Designing a minibinder against N-acetylglutamate synthase

The target, N-acetylglutamate synthase: MSAVSACALTFHAYRHNGDQRRERGMMIQATEIAGGQSQRFRDALKSADLPAGDIDLPGRAFFEFTLDGDTVAWGGFETHGTDGLLRSLVVGPAYRSKGVGVSVLRAIEAIAAEQGIARFHLLTTSASGFFEQQGYAVNQRVSAPPLISQTEQFMGLCPGSACYMCKALSANARK

The starting binder, 65 residues long: MKKKPKTYFYSKVTEEEADELIEKYPDKFPNFEFSVEYKFKGIKYRAEFFTDKDGDRYIIHIELK

The two are predicted to dock like this:
């Protein structure tokens, strides 16, 4: 019995654009943090001087963001009806100035928008320029929806000097 | 007065539908930027992010498997 003939499969040129996109572009994994089970998240918040005492309360979603298995950032949001309050965005020191913060923010916004959130709100002491470049606008705190203005962040956890900003999260395309 | 770019979503598509959308509408999807994979309520997703030449953003939420 002679050698097995290798039958060449004739492929019509299907472009496998998804594989090429993923190979050429950054692919981030977002892993939701199960309530108080992530000491690494709590440590990251403490090192960034951000509140960690309320992260286990209902209506919150927090994520660990990894790239090639390495943690690059943390972040999430509180849900208040169709309004979201951006929380706890921390970019790892080795990943600052590499566009990771922008990609992670946009990921958080997309996750929230898929869940029905129409508008994000935030308080920041030092990053208003970053958020303005991402389409957020400064607003007066008195204009915030009541569910947002009554949050622990607005009532006391953030300094009174923190800048309030908001953004509409997007128009939908039909599926 | 400058026009603000818009963001558009395509939700709950399959990988095959996403590839078809991108091939059919190259003016909407000329530049892939990055993707995010995540799980929500037991369903795995990949969000793929694109920007067109006018600065409008397009996000395809692919339901995996």
């Amino acid at each position: 019995m002679s050698a097995v003939s290798a039958c060449a499969l004739t492929f019509h040129a299907y472009r496998h654009n998804g594989d090429q996109r993923r190979e050429r572009g950054m692919m981030i994994q977002a892993t939701e943090i199960a309530g108080g089970q992530s000491q690494r998240f709590r440590d990251a918040l403490k090192s960034a001087d951000l509140p960690a005492g309320d992260i286990d309360l209902p209506g919150r979603a927090f994520f660990e963001f990894t790239l090639d298995g390495d943690t690059v950032a943390w972040g999430g949001f509180e849900t208040h009806g169709t309004d979201g309050l951006l929380r706890s965005l921390v970019v790892g020191p080795a990943y600052r100035s590499k566009g990771v913060g922008v990609s992670v923010l946009r990921a958080i916004e997309a996750i929230a928008a898929e869940q029905g959130i129409a508008r994000f709100h935030l308080l920041t002491t030092s990053a208003s320029g970053f958020f303005e470049q991402q389409g957020y606008a400064v607003n007066q705190r008195v204009s915030a929806p009541p569910l947002i203005s009554q949050t622990e962040q607005f009532m006391g956890l953030c300094p009174g000097s923190a800048c309030y900003m908001c953004k509409a999260l997007s128009a939908n395309a039909r599926k | 007065m400058k026009k603000k770019p818009k963001t558009y979503f395509y939700s709950k598509v399959t990988e095959e539908e996403a590839d078809e959308l991108i091939e059919k509408y190259p003016d909407k999807f000329p530049n892939f930027e990055f993707s995010v994979e995540y799980k929500f309520k037991g369903i795995k997703y990949r969000a793929e992010f694109f920007t067109d030449k006018d600065g409008d953003r397009y996000i395809i939420h692919i339901e995996l498997k």

All structures and binding outcomes here come from computation, not measurement.

The site combines a target strand with a helical face. Binder strand 2 pairs with the backbone of target M26, I28 and A30, while binder side chains cover the target helix from S103 to Q115, where small alanines lie between charged R106 and E114. On the flanks, binder strand 1 follows the target's C-terminal tail, and the binder's helix meets target R21.

What does F9->W do in binder strand 1?

Prediction: Affinity is about unchanged, so the starting design remains the running best. Phenylalanine touches target A110, A113 and S170 and forms a backbone hydrogen bond with A173. The larger tryptophan rests on target A113 and E114, while binder T7 and Y8 let go of target A171. The contacts change without evident benefit.

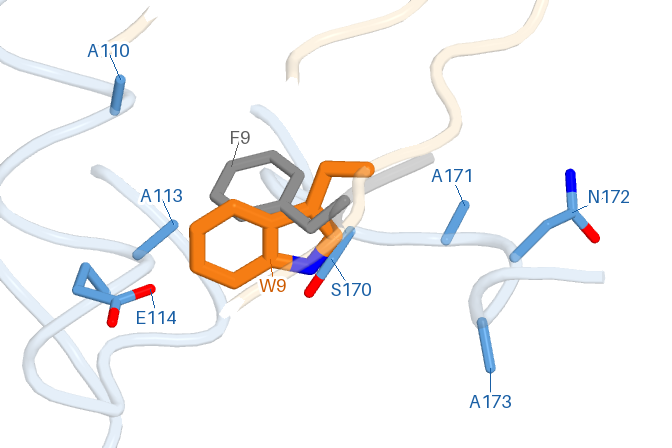
F9->W, with the old side chain in gray, the new one in orange, and target residues including A110, A113 and E114 in blue. Each close-up shows one of several predicted models, with close polar atoms joined by dashes; the text counts only contacts that most of the models share.

How does F40->M fare in strand 2?

Prediction: This variant comes out ahead and becomes the running best. Both side chains lie against target Q115, and binder F9 gains contact with target E114. Flexible methionine may settle more easily here, though the contacts offer little explanation.

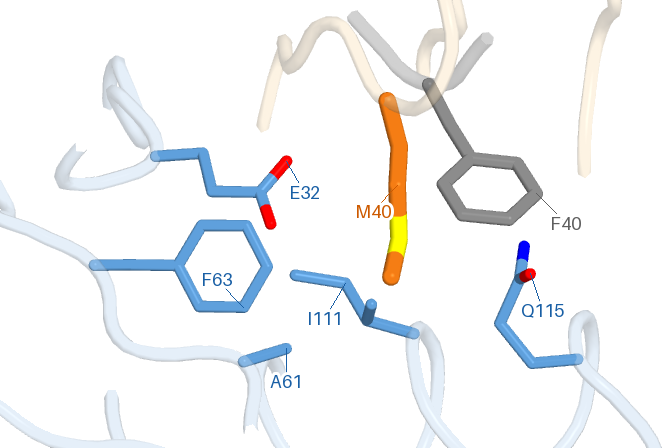
F40->M among target E32, A61, F63, I111 and Q115.

What follows from I22->V + F34->V + Y45->F?

Prediction: Computed affinity falls sharply, and the mutations are dropped. Binder F34 in strand 2 had nestled against target M26, I28, S103 and R106, whereas I22 in the helix only grazed target R21, and Y45 in strand 3 only grazed E114 and Q115. The variant has no reliable placement on the target. Shrinking F34 is a plausible cause, but it is not tested separately.

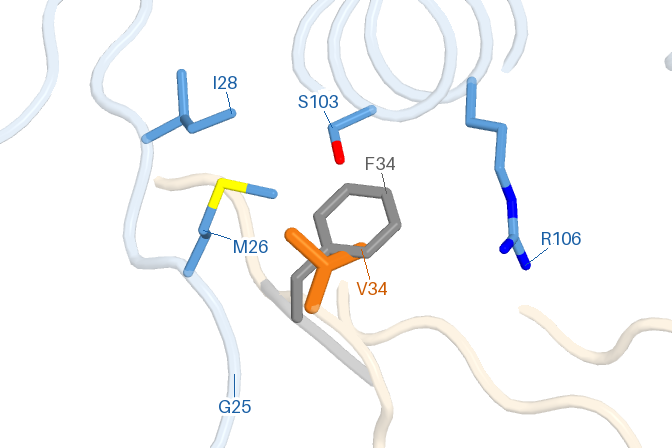
F34->V beside target M26, I28, S103 and R106.

Does Y38->F, which removes a hydroxyl from a strand 2 side chain, change binding?

Prediction: It is expected to hurt badly, so Y38 stays. Tyrosine touches target A30 and I111, but phenylalanine keeps only I111. Farther away, binder V13 and E17 lose target K175. The hydroxyl may help seat the ring, although no hydrogen bond to the target is seen for it.

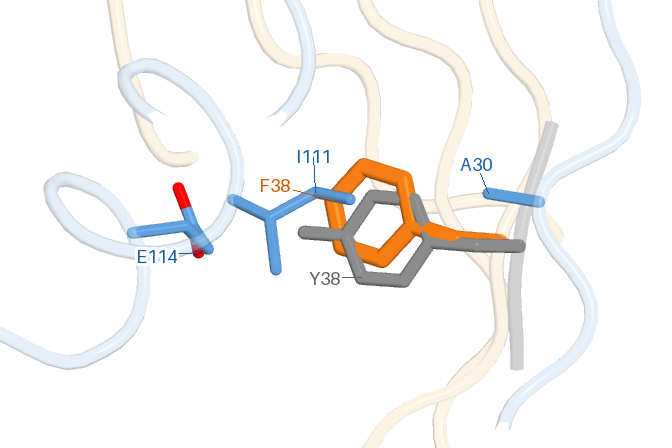
Y38->F near target A30, I111 and E114.

What happens with H61->N in strand 4?

Prediction: Modelled affinity rises, and N61 joins M40 in the running best. Histidine lay against target A110 and E114, while asparagine hydrogen bonds to E114. A compact amide donor seems to suit that carboxylate. Binder K41 also gains a hydrogen bond to target Q115, and binder Y45 settles against E114.

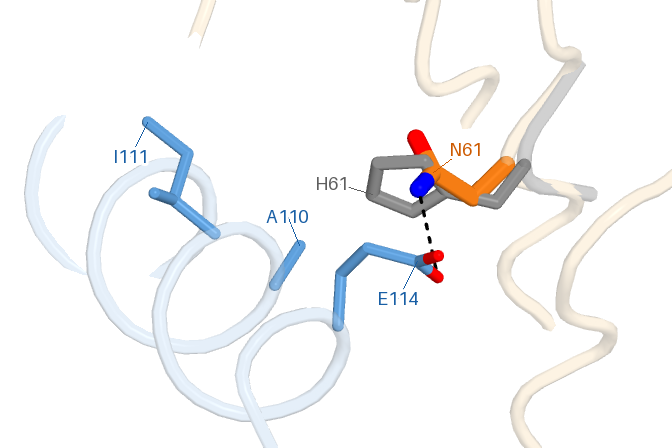
H61->N facing target A110, I111 and E114.

How about Y58->Q, on the same strand?

Prediction: The variant comes out level with the running best and is not kept. Neither side chain contacts the target consistently, which probably explains the indifference. Binder I59 loses contact with target A110 at no apparent cost.

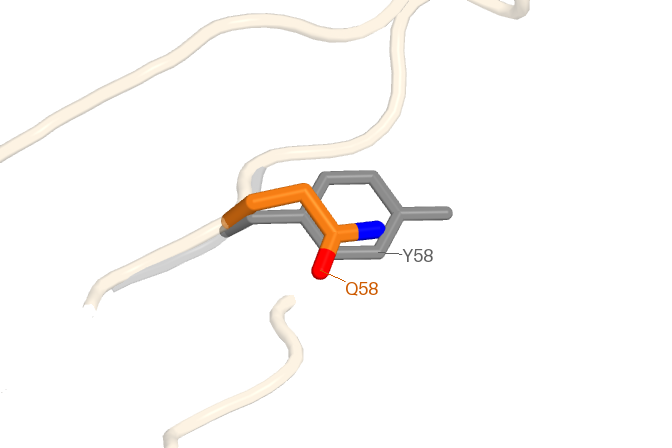
Y58->Q, with no target residue near enough to be drawn.

What is the effect of Y8->N in strand 1?

Prediction: Expected affinity holds steady, and Y8 remains. The tyrosine leans on target N172, whereas asparagine just brushes A171, and binder K4 picks up target G135. An aromatic side chain appears unnecessary at this spot along the tail.

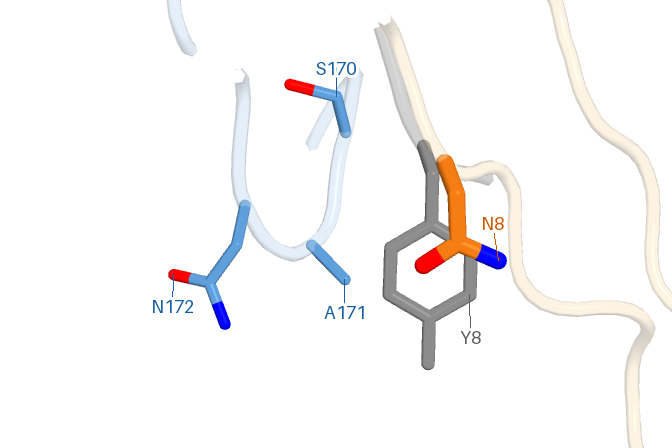
Y8->N alongside target S170, A171 and N172.

Where does F34->L leave the design?

Prediction: Binding is modelled as much the same, so the running best keeps F34. Leucine still reaches target M26, I28 and S103, though not R106. Binder F32 and E33 gain backbone hydrogen bonds to target G25 and M26, while polar links to target Q29, R22 and Q134 disappear. Hydrophobic bulk without a ring seems sufficient here.

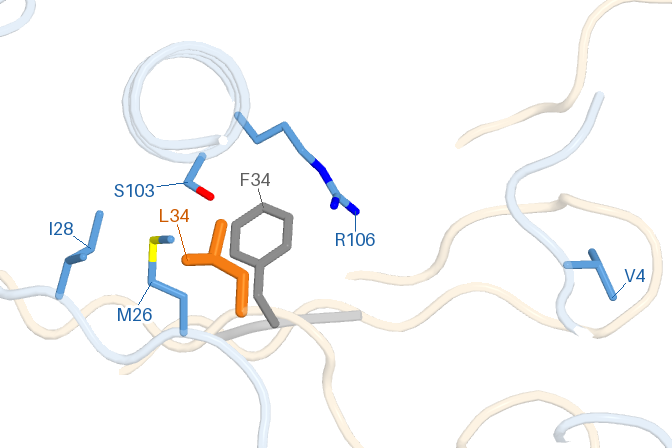
F34->L with target V4, M26, I28, S103 and R106.

What does S11->N do in the loop after strand 1?

Prediction: It is expected neither to help nor to hurt, and S11 stays. Serine hydrogen bonds to target E114. Asparagine instead bonds to the backbone of A113 and rests against E114. The backbone of binder K12 gains a bond to E114, but binder K41 loses its bond to target Q115, so the exchanges may cancel.

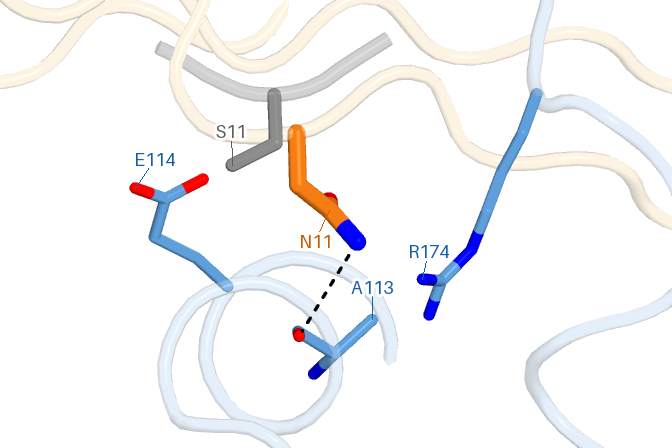
S11->N near target A113, E114 and R174.

How does I22->E + E33->L + R57->N compare?

Prediction: The combination is predicted to diminish binding and is set aside. Binder E22 forms salt bridges with target R15 and R21, where isoleucine simply touched R21. However, L33 gives up the salt bridge from strand 2 to target R106. In strand 4, N57 replaces a like-charge approach to R106 with a hydrogen bond, but loses the bond to target Q134. The binder also shifts, and its E48 parts from target R22. The lost links may outweigh the new ones, though no single mutation can be blamed.

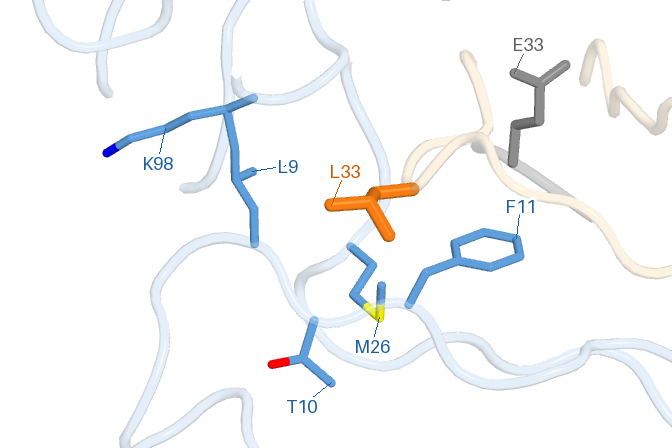
E33->L, with the old binder laid onto the new pose, near target L9, T10, F11, M26 and K98.

What comes of S11->E + M40->Y + R57->Y?

Prediction: This variant comes out far behind and is discarded. Previously, binder S11 bonded to target E114, M40 touched F63 and Q115, and R57 bonded to Q134. No dependable bound arrangement emerges to show what replaces these contacts. Glutamate might repel E114, or either tyrosine might crowd its surroundings.

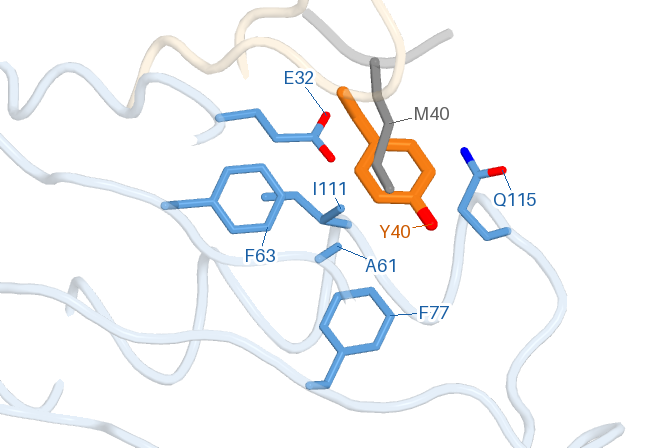
M40->Y amid target residues including F63, F77, I111 and Q115.

Does T7->I in strand 1 make a difference?

Prediction: It is expected to reduce affinity, so T7 is retained. Threonine only skims target S170, while isoleucine sits against it and makes a backbone hydrogen bond with A171. Binder I59 loses target A110, but that also happened harmlessly with Y58->Q. The contacts do not explain the decline.

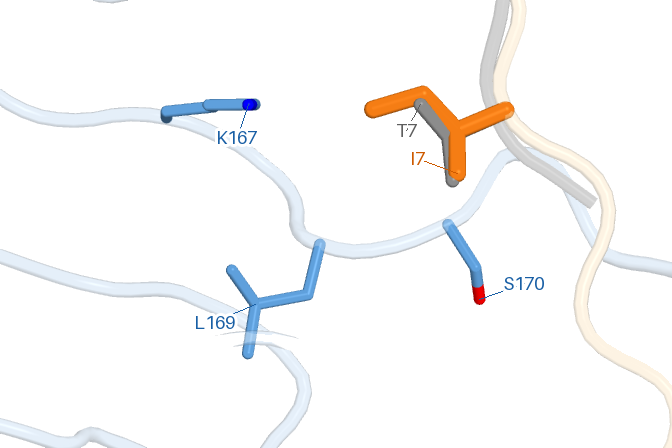
T7->I beside target K167, L169 and S170.

What about Y38->H?

Prediction: Computed affinity falls steeply, and tyrosine again stays. The variant cannot be placed on the target with confidence. Histidine is smaller and more polar, and may fail to span target A30 and I111 as tyrosine does. Together with Y38->F, this suggests that an aromatic ring alone is not enough.

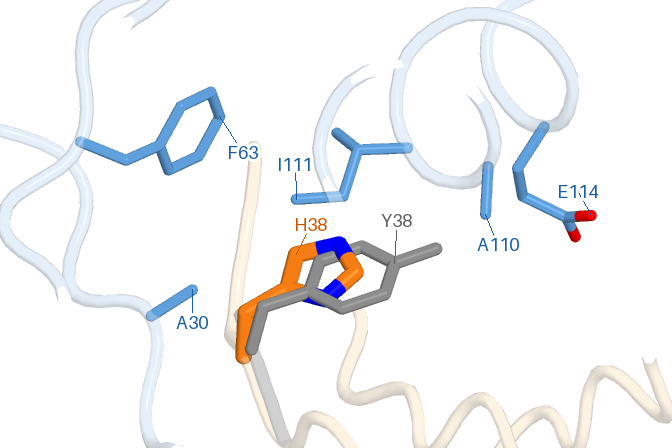
Y38->H with target A30, F63, A110, I111 and E114.

How does the design respond to E37->I + M40->F + Y58->Q?

Prediction: The set is predicted to boost binding and becomes the running best. Binder I37 keeps the backbone bonds to target I28 and A30 and the contact with M27, trading a hydrogen bond to Q29 for packing against it. Isoleucine also generally suits strands. The restored F40 reaches target E32, A61, F77 and I111 as well as methionine's partners, F63 and Q115. Q58 still has no lasting contact, and binder K12 gains a salt bridge to target E114. Because Y58->Q alone was neutral and methionine earlier beat phenylalanine, I37 or its pairing with F40 may be responsible, but neither is isolated.

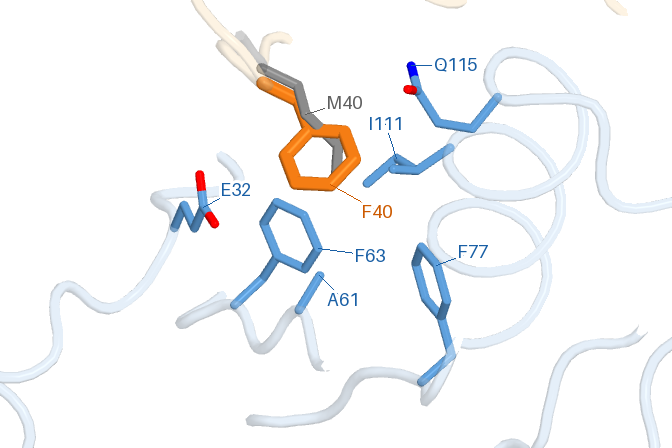
M40->F surrounded by target E32, A61, F63, F77, I111 and Q115.

What does I59->T bring to strand 4?

Prediction: It is expected to enhance affinity and is carried forward. Isoleucine makes only glancing contact with target A110, and threonine with R106 and A110. The clearer changes are remote: binder P5 meets target Q134, and binder T7 hydrogen bonds to target K167 while losing its backbone bond to A171. A smaller, polar side chain near R106 may let the binder settle differently.

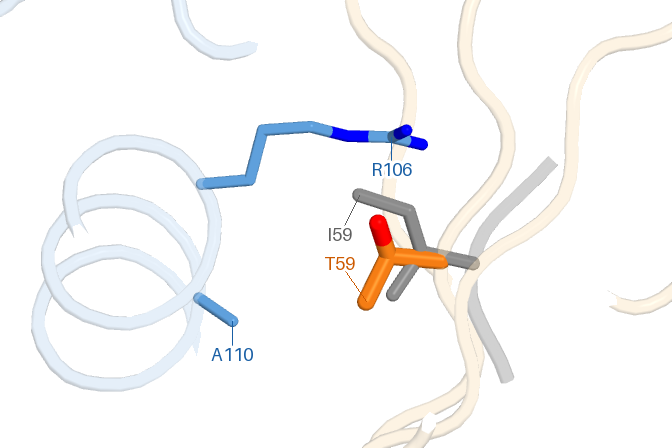
I59->T opposite target R106 and A110.

What results from E17->Q + F34->I + E48->V?

Prediction: Modelled affinity falls a long way, and the running best stands. Binder E17 in the helix had no stable target contact, and E48 in strand 3 scarcely reached target R22, whereas F34 engaged M26, I28, S103 and R106. The variant yields no trustworthy complex. Since leucine was tolerated at 34, the beta-branched shape of isoleucine and valine may fit poorly, although both were tried only alongside other mutations.

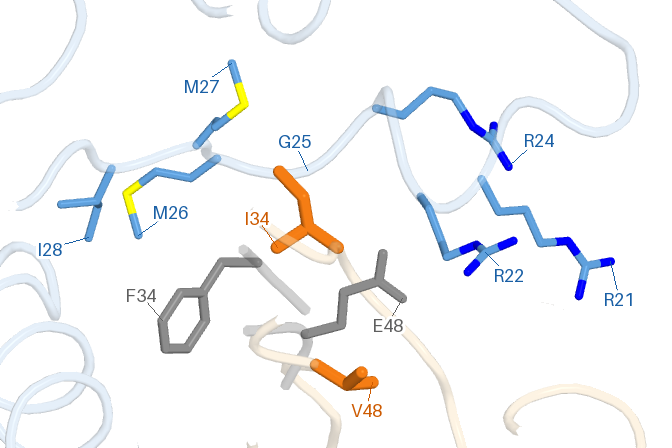
F34->I + E48->V, with the variant laid onto the earlier design's pose, near target R21, R22, M26 and I28.

The overall best carries E37->I + Y58->Q + I59->T + H61->N, with position 40 back at phenylalanine. It comes out far ahead of the start in the prediction, and its interface is modelled with confidence.

Its sequence: MKKKPKTYFYSKVTEEEADELIEKYPDKFPNFEFSVIYKFKGIKYRAEFFTDKDGDRQTINIELK

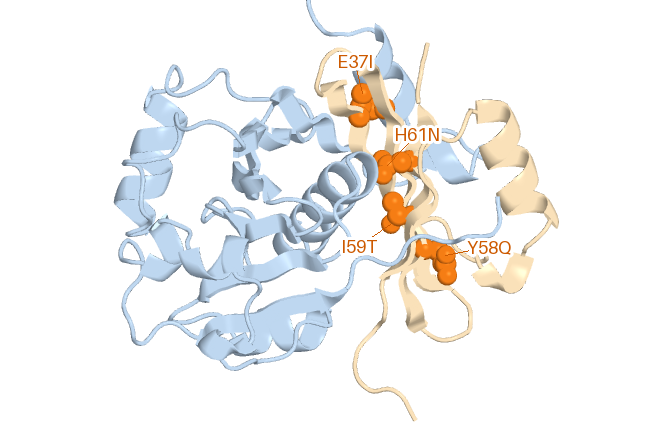
The whole final complex, with the target pale blue, the binder pale orange and the side chains that differ from the start as orange spheres.

Against this target, the predictions favor a binder strand whose backbone, at positions 35 and 37, pairs with target M26, I28 and A30, and whose side chains supply hydrophobic packing. That means phenylalanine or leucine at 34 and, most clearly, tyrosine at 38. Position 40 takes methionine or phenylalanine near target F63 and Q115, with phenylalanine accompanying I37 in the best design. Binder F9, V36 and F49 cover the alanines of the target helix, though V36 and F49 were never varied.

In strand 4, the predictions favor small polar residues: threonine at 59 and asparagine at 61, which in the final model bonds to the backbone of target A110 and rests on E114. Binder positions 8, 9, 11 and 58 tolerate the single mutations tried. The predictions argue against phenylalanine or histidine at 38 and isoleucine at 7. More tentatively, because the evidence comes from combined mutations, they also discourage valine or isoleucine at 34 and removing the salt bridge between binder E33 and target R106.